A tyrosine sits in a loop on the surface of a Smr/MutS family protein from Ruminococcus, just beyond a helix studded with acidic side chains. That loop and helix, with a histidine on a nearby strand, make up the site our antibody Fv faces.

Here is the target: MSSGIIEIDLKGMRTEEAKEAIDQQLSRMSGSDYRLRVFHGLDKGINIRDMIYDEYTYGQHPRIIRVEHGWNGGITELVLKDY

And here is the starting antibody: VH: DVQLQESGPSLVKPSQTLSLTCSVTGDSVTRRAWSWIRKFPGNRLEYMGFVNYNGGTFYNPSLKSRISITRDTSKNQYYLDLNSVTTEDTATYYCANVPKGYWGQGTLVTVSA VL: DIVLTQSPATLSVTPGNSVSLSCRASQSVGFALHWYQQKSHESPRLLIKYASTRMSGIPSRFSGSGSGTDFTLSINSVETEDFGMYFCQQLETLPYTFGGGTKLEIK

The predicted pose of the binder on its target:
């Protein structure tokens, strides 16, 4: 049962691996999925957060309309569609 | 290395269109959102808008119907047209990619009779 | 639009002393805040990305902190080459607005 929100846990990954994981996950997401929620953590996960902003912000990726901060600093949201 | 270079006239008359070119080397205008930003006398910076990887645009509502940002992928360039300028549009204009922090050298455009 | 308020507008300092520059956002921008240095007749130079990540080639005396609405750029032991304008910019919500700047000048 999909809520339209897909979550992935990338804590501990190197930045290059995290980007590949995000791209793979995006390729698997259906037209009904609206948001990819990324758990990256606070300490070493800051590198993953920064990479997400660098590569996916407004107009820089075909699947992503914007990037938002999550409800804490260890979470970043990639928005695919607005409702 | 990514480099951005603005070019265009340094003097424009009121009511005319200000037209600038940004030449991009080391990256492609089809890969990122490429922005125009201007700095007024007095050190106020204004984000003007971008053109993205497939030609889509965002324009600051403060500039609404006066701004157009386009690109030519064969020349790896993108452009600013700002219509109906007044002396209040006198500024240094920069091309930029904001997330990566890439900026051109800037070009001063003076709007004067 | 998100308003960024930088304070103080001007900061006079004797080289060797340390300073802190403030940027306050009208609503949360998470960590999506850049700090720039701009000297006369130059383009902005990105110092700190995403609140706290120092760019390659930027001296370790520069550091950034904060999140949400309150951000600080710290410069330990200011050097004569550090004088100029400092701007913050948020990247959370379009348009990507800038603060009004802080001028760092010699005392």
């Amino acid at each position: 049962m999909s809520s339209g929100i897909i979550e992935i846990d990338l804590k501990g990954m190197r930045t290059e691996e995290a980007k590949e994981a995000i791209d793979q996950q995006l390729s698997r997401m259906s037209g009904s999925d609206y948001r990819l929620r990324v758990f990256h953590g606070l300490d070493k996960g800051i590198n993953i957060r920064d990479m997400i902003y660098d590569e996916y912000t407004y107009g820089q990726h075909p699947r992503i309309i914007r990037v938002e901060h999550g409800w804490n600093g260890g979470i970043t949201e990639l928005v695919l569609k607005d409702y | 290395d990514v480099q951005l270079q603005e070019s265009g006239p340094s003097l424009v008359k009121p009511s005319q269109t200000l037209s600038l070119t940004c030449s991009v080397t080391g990256d492609s205008v089809t890969r990122r959102a490429w922005s125009w930003i201007r700095k007024f006398p007095g050190n106020r910076l204004e984000y003007m808008g971008f053109v993205n990887y497939n030609g889509g645009t965002f324009y600051n509502p403060s500039l609404k119907s006066r701004i157009s940002i386009t690109r030519d992928t064969s020349k790896n360039q993108y452009y600013l047209d700002l219509n109906s300028v007044t002396t209040e549009d006198t500024a240094t204009y920069y091309c930029a990619n904001v997330p990566k922090g890439y900026w051109g050298q800037g070009t001063l455009v003076t709007v004067s009779a | 639009d998100i308003v960024l308020t930088q304070s103080p507008a001007t900061l006079s300092v004797t080289p060797g002393n340390s300073v802190s520059l403030s940027c306050r956002a009208s609503q949360s921008v998470g960590f999506a805040l850049h700090w720039y240095q701009q000297k006369s007749h130059e383009s902005p130079r990105l110092l700190i990305k995403y609140a706290s990540t120092r760019m390659s080639g930027i001296p370790s005396r520069f550091s950034g902190s904060g999140s949400g609405t309150d951000f600080t750029l710290s410069i330990n032991s200011v050097e004569t080459e550090d004088f100029g304008m400092y701007f913050c910019q948020q990247l959370e919500t379009l348009p990507y607005t800038f603060g009004g700047g802080t001028k760092l000048e010699i005392k």

We number each chain sequentially. Every structure and outcome here comes from computation, and none has been checked by experiment.

At the outset, the target's loop tyrosine, Y58, lies against heavy-chain F50 and light-chain L94 and Y96. On the target's helix, D54 pairs with light-chain K49, and E55 with heavy-chain R32 and K100. Each candidate is built on the best design so far, which we call the reference.

Given heavy-chain N97R with light-chain F31L/Y96K, the first candidate is expected to bind far more weakly than the reference. Light-chain F31 and Y96 had rested against the target's R49 and Y58. Now the model cannot place the antibody reliably, so we cannot tell whether the lost rings or the added positive charges are responsible.

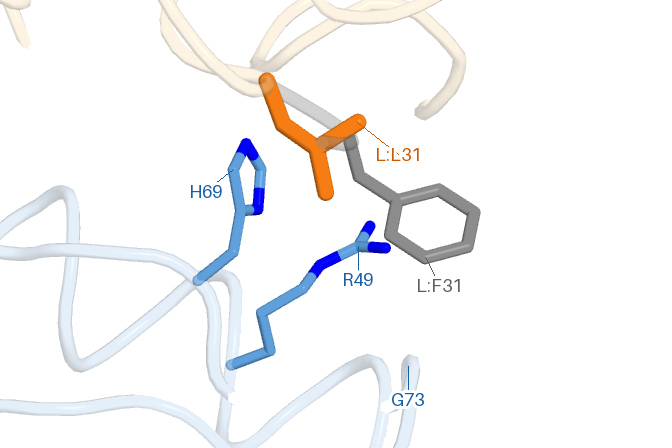
Light-chain F31L near the target's R49 and H69, with the old side chain in gray, the new one in orange and target residues in blue. The close-ups each come from a single predicted structure, whose polar contacts are dashed; the text follows the consensus of the predictions, so the two can differ.

Predicted affinity after heavy-chain N52D/P99A stands far below that of the reference. The asparagine had touched the target's G59 and the proline its D54, and again no dependable complex emerges. An extra negative charge may be unwelcome near this acidic site, though losing a rigid proline could also matter.

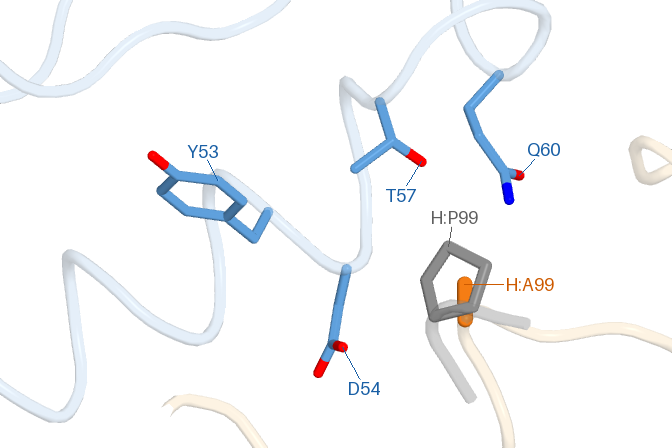
Heavy-chain P99A, with the target's Y53, D54, T57 and Q60.

One would expect the light-chain Y50W/S52T variant to bind much more weakly, and its position on the target is uncertain. The serine only grazed the target's R49, whereas the tyrosine lay along its D50, Y53 and D54 and hydrogen-bonded to R49 and D54. The bulkier tryptophan, lacking that hydroxyl, is the likelier cause.

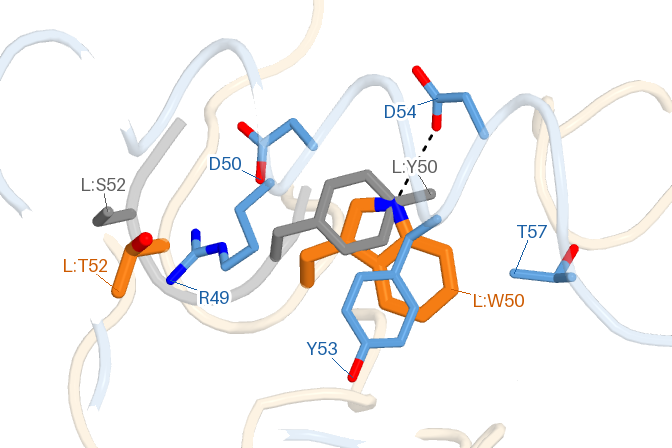
Light-chain Y50W/S52T, with the target's R49, D50, Y53 and D54.

With heavy-chain N52T/Y53G and light-chain Y50M, the modelled antibody holds the target far less firmly. The ring that met the target's P62 is gone, as is the ring on its helix. Without a trustworthy structure, we cannot apportion the damage.

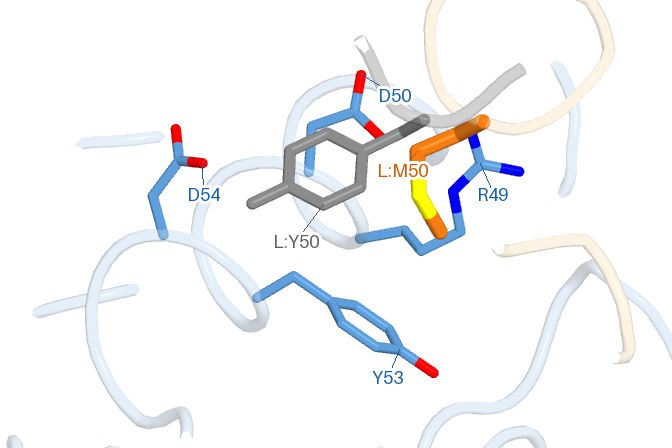
Light-chain Y50M, with the target's R49, D50, Y53 and D54.

In the variant combining heavy-chain Y53F with light-chain G30Y/L94P, the predicted bond is about as strong as in the reference, which stays. The phenylalanine spreads across the target's G59 through P62, and the new tyrosine reaches its H69. But the proline loses the target's Y58, and hydrogen bonds to its R49 and Y53 disappear. Gains and losses plausibly cancel.

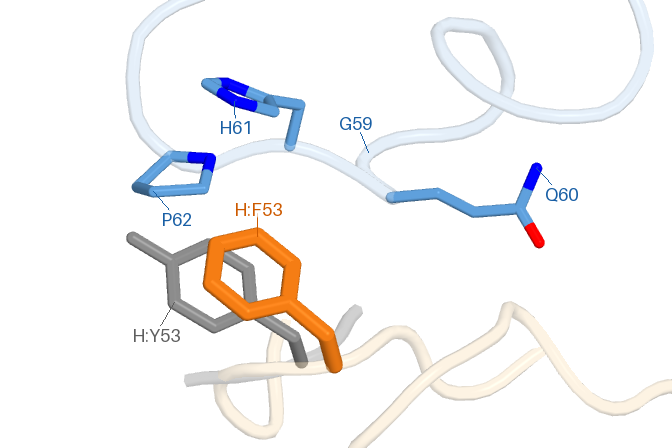
Heavy-chain Y53F, with the target's G59, Q60, H61 and P62.

Given heavy-chain V98S/P99Q and light-chain A32V, the candidate is expected to surpass the reference in binding, and we carry all three forward. The glutamine meets the target's T57, where proline met D54. The valine stays on the target's Y53 with more nonpolar surface to offer, while the serine makes no lasting contact. Despite some losses elsewhere, heavy-chain A33 gains a backbone hydrogen bond with the target's G59, and light-chain F31 extends to its Y53 and H69. A snugger overall fit may explain the gain.

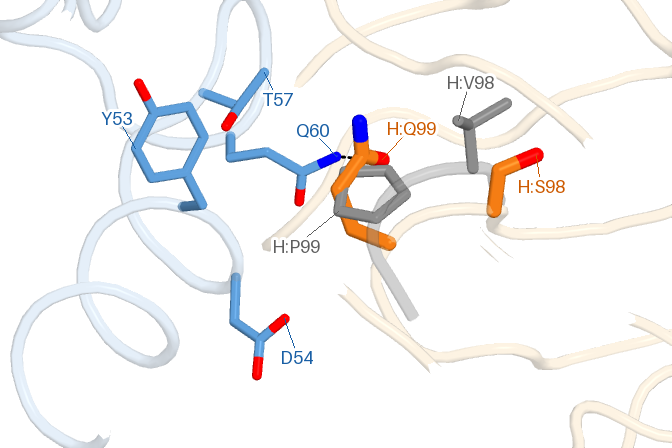
Heavy-chain V98S/P99Q, with the target's Y53, D54, T57 and Q60.

Computed affinity after heavy-chain G56N/K100F and light-chain V32F falls far below the new reference. Heavy-chain position 56 stays clear of the target, but replacing the lysine removes a salt bridge to the target's E55 and puts nothing in its place. The light-chain phenylalanine reaches the target's T57 as well as Y53, yet heavy-chain contacts with its Y58 and G59 are lost. Perhaps the larger ring pushes the partners out of register.

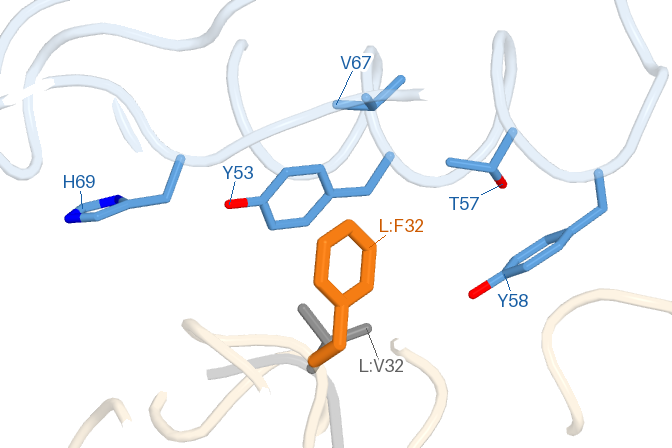
Light-chain V32F, with the target's Y53, T57, Y58 and H69.

One would expect heavy-chain Y53F/Q99P with light-chain V32P to bind more weakly. The phenylalanine keeps the tyrosine's contacts, and the heavy-chain proline moves to the target's Y58 and Q60. The light-chain proline, however, only brushes the target's Y53, and heavy-chain R32 loses its salt bridge to E55. New contacts from light-chain L91 to the target's Y58 apparently do not compensate.

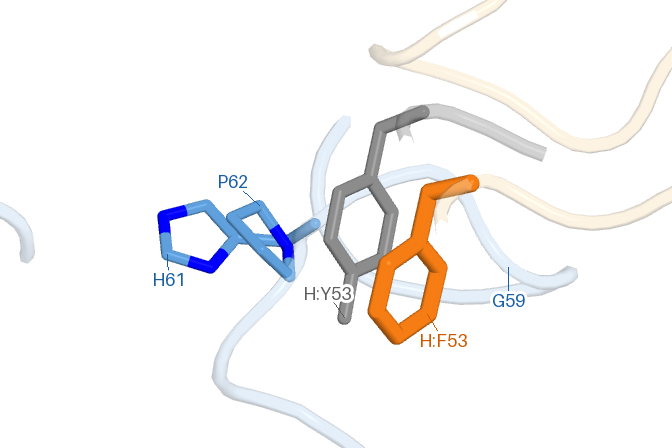
Heavy-chain Y53F, with the target's G59, H61 and P62.

With heavy-chain N52E and light-chain V32A, the antibody is predicted to hold on far less firmly, and no reliable arrangement is found. Alanine already worked against the target's Y53 in the starting model. Suspicion therefore falls on the glutamate, which, like the earlier aspartate, replaces a neutral contact to the target's G59 with an acid.

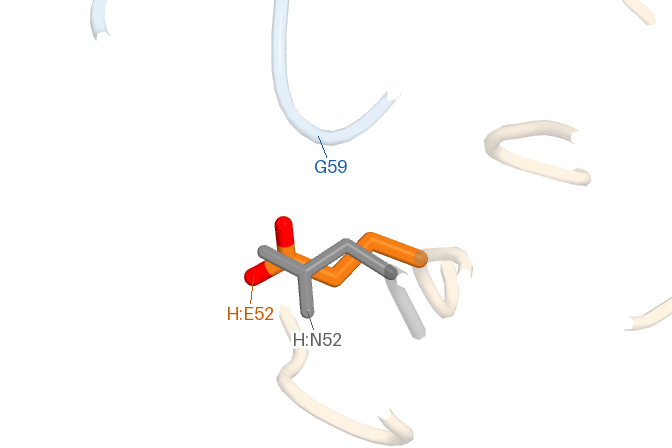
Heavy-chain N52E, with the target's G59.

In the heavy-chain R32Y, light-chain F31I variant, the modelled bond is much weaker. The isoleucine keeps the phenylalanine's partners and adds a backbone hydrogen bond to the target's H69. The tyrosine still reaches the target's E55, but a neutral hydrogen bond replaces the salt bridge, and heavy-chain A33 leaves the target's G59. Those losses seem to outweigh the new hydrogen bonds along the loop.

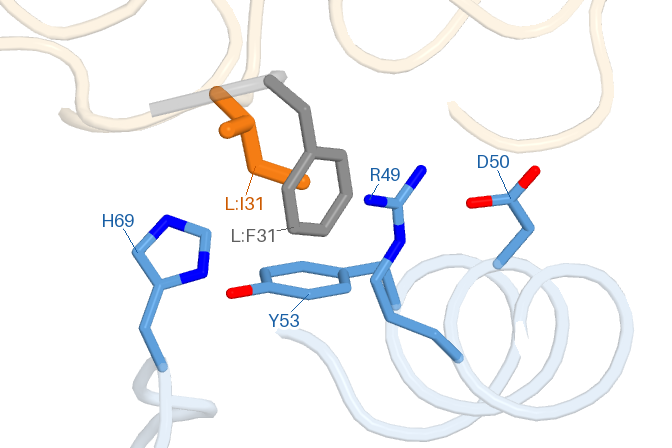
Light-chain F31I, with the target's R49, D50, Y53 and H69.

Given heavy-chain T30S/Q99P, we expect binding to fall short of the reference. Neither threonine nor serine engages the target. The proline gives up the target's T57 for glancing contacts, and the backbone bond from heavy-chain A33 to its G59 goes too. In this setting, proline seems to leave the loop less well supported.

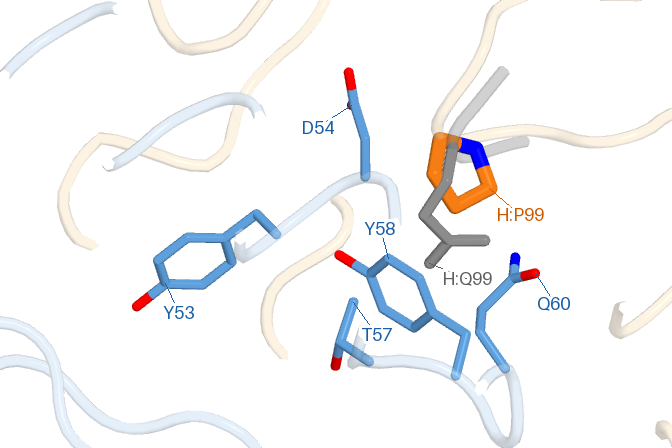
Heavy-chain Q99P, with the target's Y53, D54, T57, Y58 and Q60.

Predicted affinity after heavy-chain R31N/R32L and light-chain L94I stands below the reference. The first arginine was peripheral, but the second paired with the target's E55, and its leucine replacement merely leans on Q60. The isoleucine misses the target's Y58, and the backbone bond to its G59 is lost. Both charge pairing and packing probably suffer.

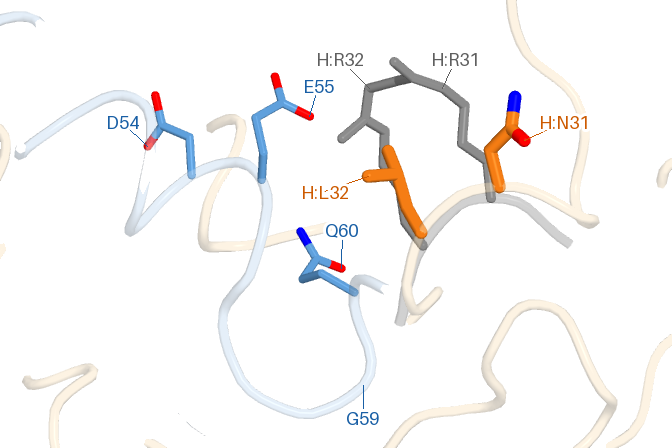
Heavy-chain R31N/R32L, with the target's D54, E55, G59 and Q60.

One would expect heavy-chain N52G with light-chain F31Y/Y50L to bind far more weakly. The glycine nearly loses the target's G59, while the new tyrosine adds a hydrogen bond to its Y53. The leucine still covers the target's D50 and Y53 but cannot hydrogen-bond to D54. This fits the earlier hints that light-chain Y50 matters, although it never changes alone.

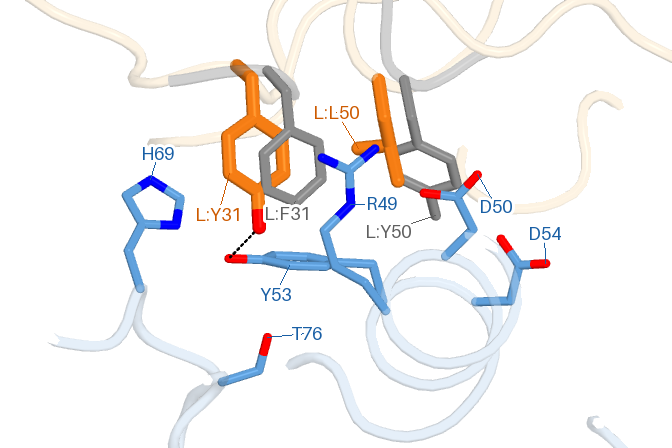
Light-chain F31Y/Y50L, with the target's R49, D50, Y53, D54 and H69.

With heavy-chain F50L/Q99P and light-chain G30F, the modelled antibody holds the target more firmly, and this becomes our reference. The leucine keeps contact with the target's Y58, the proline settles on its D54, and the phenylalanine covers its H69, which glycine scarcely reached. The backbone bond to the target's G59 passes from heavy-chain A33 to heavy-chain Y53. The same proline appeared in weaker candidates, so its value seems to depend on its company.

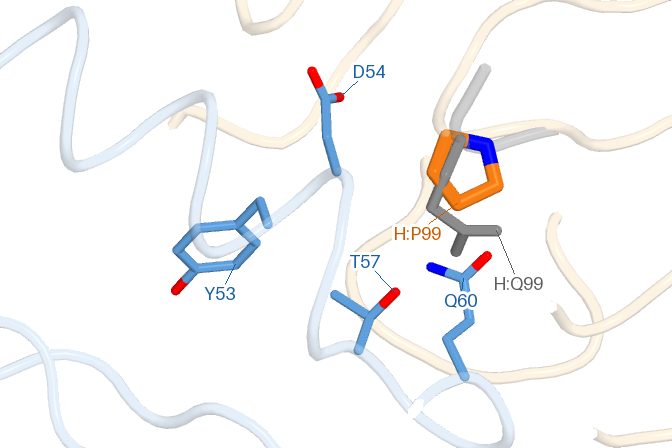
Heavy-chain Q99P, with the target's Y53, D54, T57 and Q60.

In the light-chain K49H/T53R variant, the predicted bond is about as strong as in the reference, so neither substitution is kept. The histidine gives up the salt bridge to the target's D54. The arginine turns a hydrogen bond with its D50 into a salt bridge and also reaches its I46 and N47. One charge pair appears to stand in for the other.

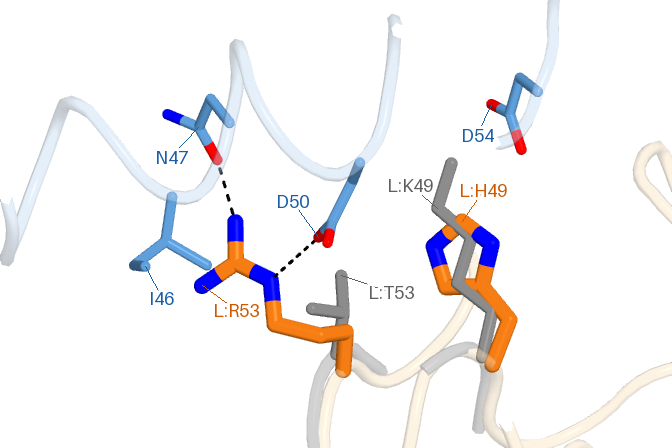
Light-chain K49H/T53R, with the target's I46, N47, D50 and D54.

Given heavy-chain N52T/K100H, the candidate is expected to surpass the reference, and both are carried forward. The threonine touches the target's Y58 as well as G59, so its earlier poor showing may have reflected its companions. The histidine trades the salt bridge to the target's E55 for a hydrogen bond to the backbone of its D54, while heavy-chain R32 still pairs with E55. Either substitution, or both, could supply the gain.

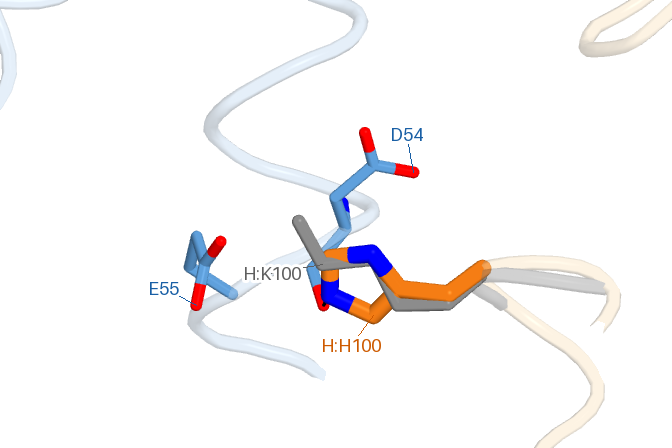
Heavy-chain K100H, with the target's D54 and E55.

Computed affinity after light-chain F30A/K49H/L94W drops far below the reference, and the complex is no longer well defined. The original side chains met the target's H69, D54 and Y58, respectively. This time no arginine offsets the missing lysine, and tryptophan may be too large beside the target's Y58.

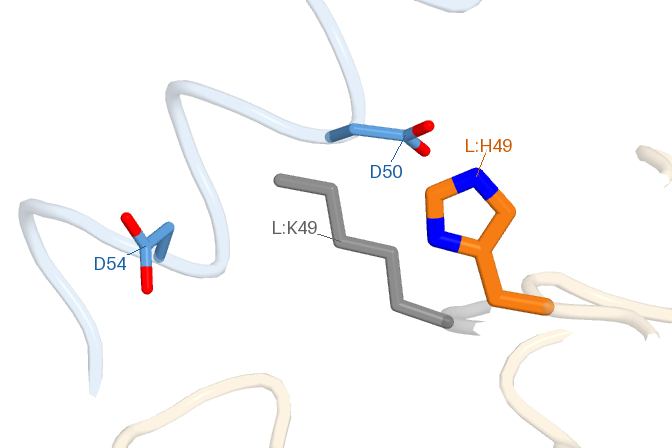
Light-chain K49H, with the target's D50 and D54.

One would expect heavy-chain Y53N with light-chain F31L to bind more weakly. The asparagine preserves the backbone bond to the target's G59 but no longer reaches its P62. The leucine withdraws from the target's Y53 and H69 and only skims R49, and light-chain E92 loses hold of that histidine too. New hydrogen bonds to the target's E55 and Q60 apparently cannot replace the two rings.

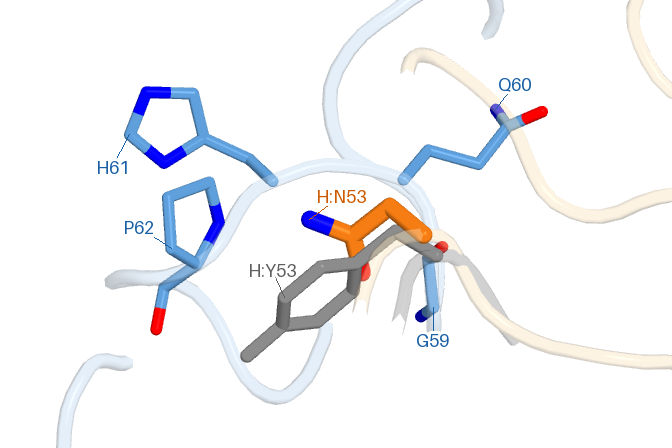
Heavy-chain Y53N, with the target's G59, Q60, H61 and P62.

The best design overall therefore carries heavy-chain F50L/N52T/V98S/K100H and light-chain G30F/A32V, with heavy-chain position 99 back at proline. Its interface is modelled with confidence, and it is predicted to bind far better than the start.

Here is its sequence: VH: DVQLQESGPSLVKPSQTLSLTCSVTGDSVTRRAWSWIRKFPGNRLEYMGLVTYNGGTFYNPSLKSRISITRDTSKNQYYLDLNSVTTEDTATYYCANSPHGYWGQGTLVTVSA VL: DIVLTQSPATLSVTPGNSVSLSCRASQSVFFVLHWYQQKSHESPRLLIKYASTRMSGIPSRFSGSGSGTDFTLSINSVETEDFGMYFCQQLETLPYTFGGGTKLEIK

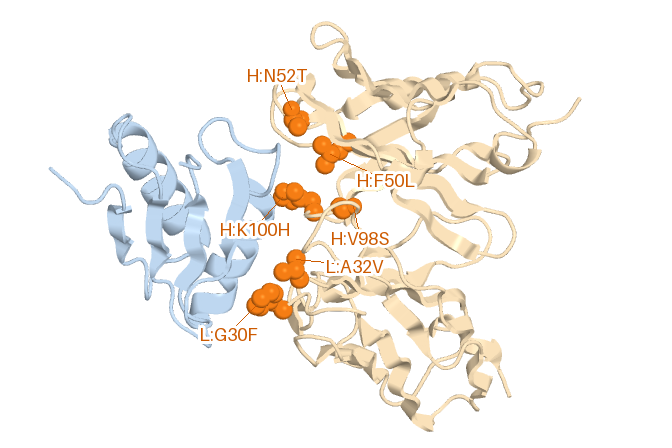
The final complex, with the target in pale blue, the antibody in pale orange and side chains that differ from the start as orange spheres.

So what does this target want? Because the substitutions come in groups, the lessons are inferences. Along the target's helix, the predictions favor tyrosine at light-chain 50, offering both a flat ring and hydrogen bonding to the target's D54. They also favor positive partners for the acids, with heavy-chain R32 facing the target's E55 and light-chain K49 facing its D54. Histidine suits heavy-chain 100, beside that same aspartate.

Around the target's Y53 and H69, the models prefer aromatic rings at light-chain 30 and 31, a compact valine at light-chain 32, and hydrogen bonding from light-chain E92. At the target's loop, they prefer leucine at light-chain 94 against Y58, a small neutral threonine at heavy-chain 52, and a ring at heavy-chain 53 spanning G59 through P62, with a backbone bond to the glycine.

The predictions argue against acids at heavy-chain 52, replacing light-chain Y50 or heavy-chain R32, and bulky rings at light-chain 32 or 94. Give up a salt bridge only when another contact takes its place.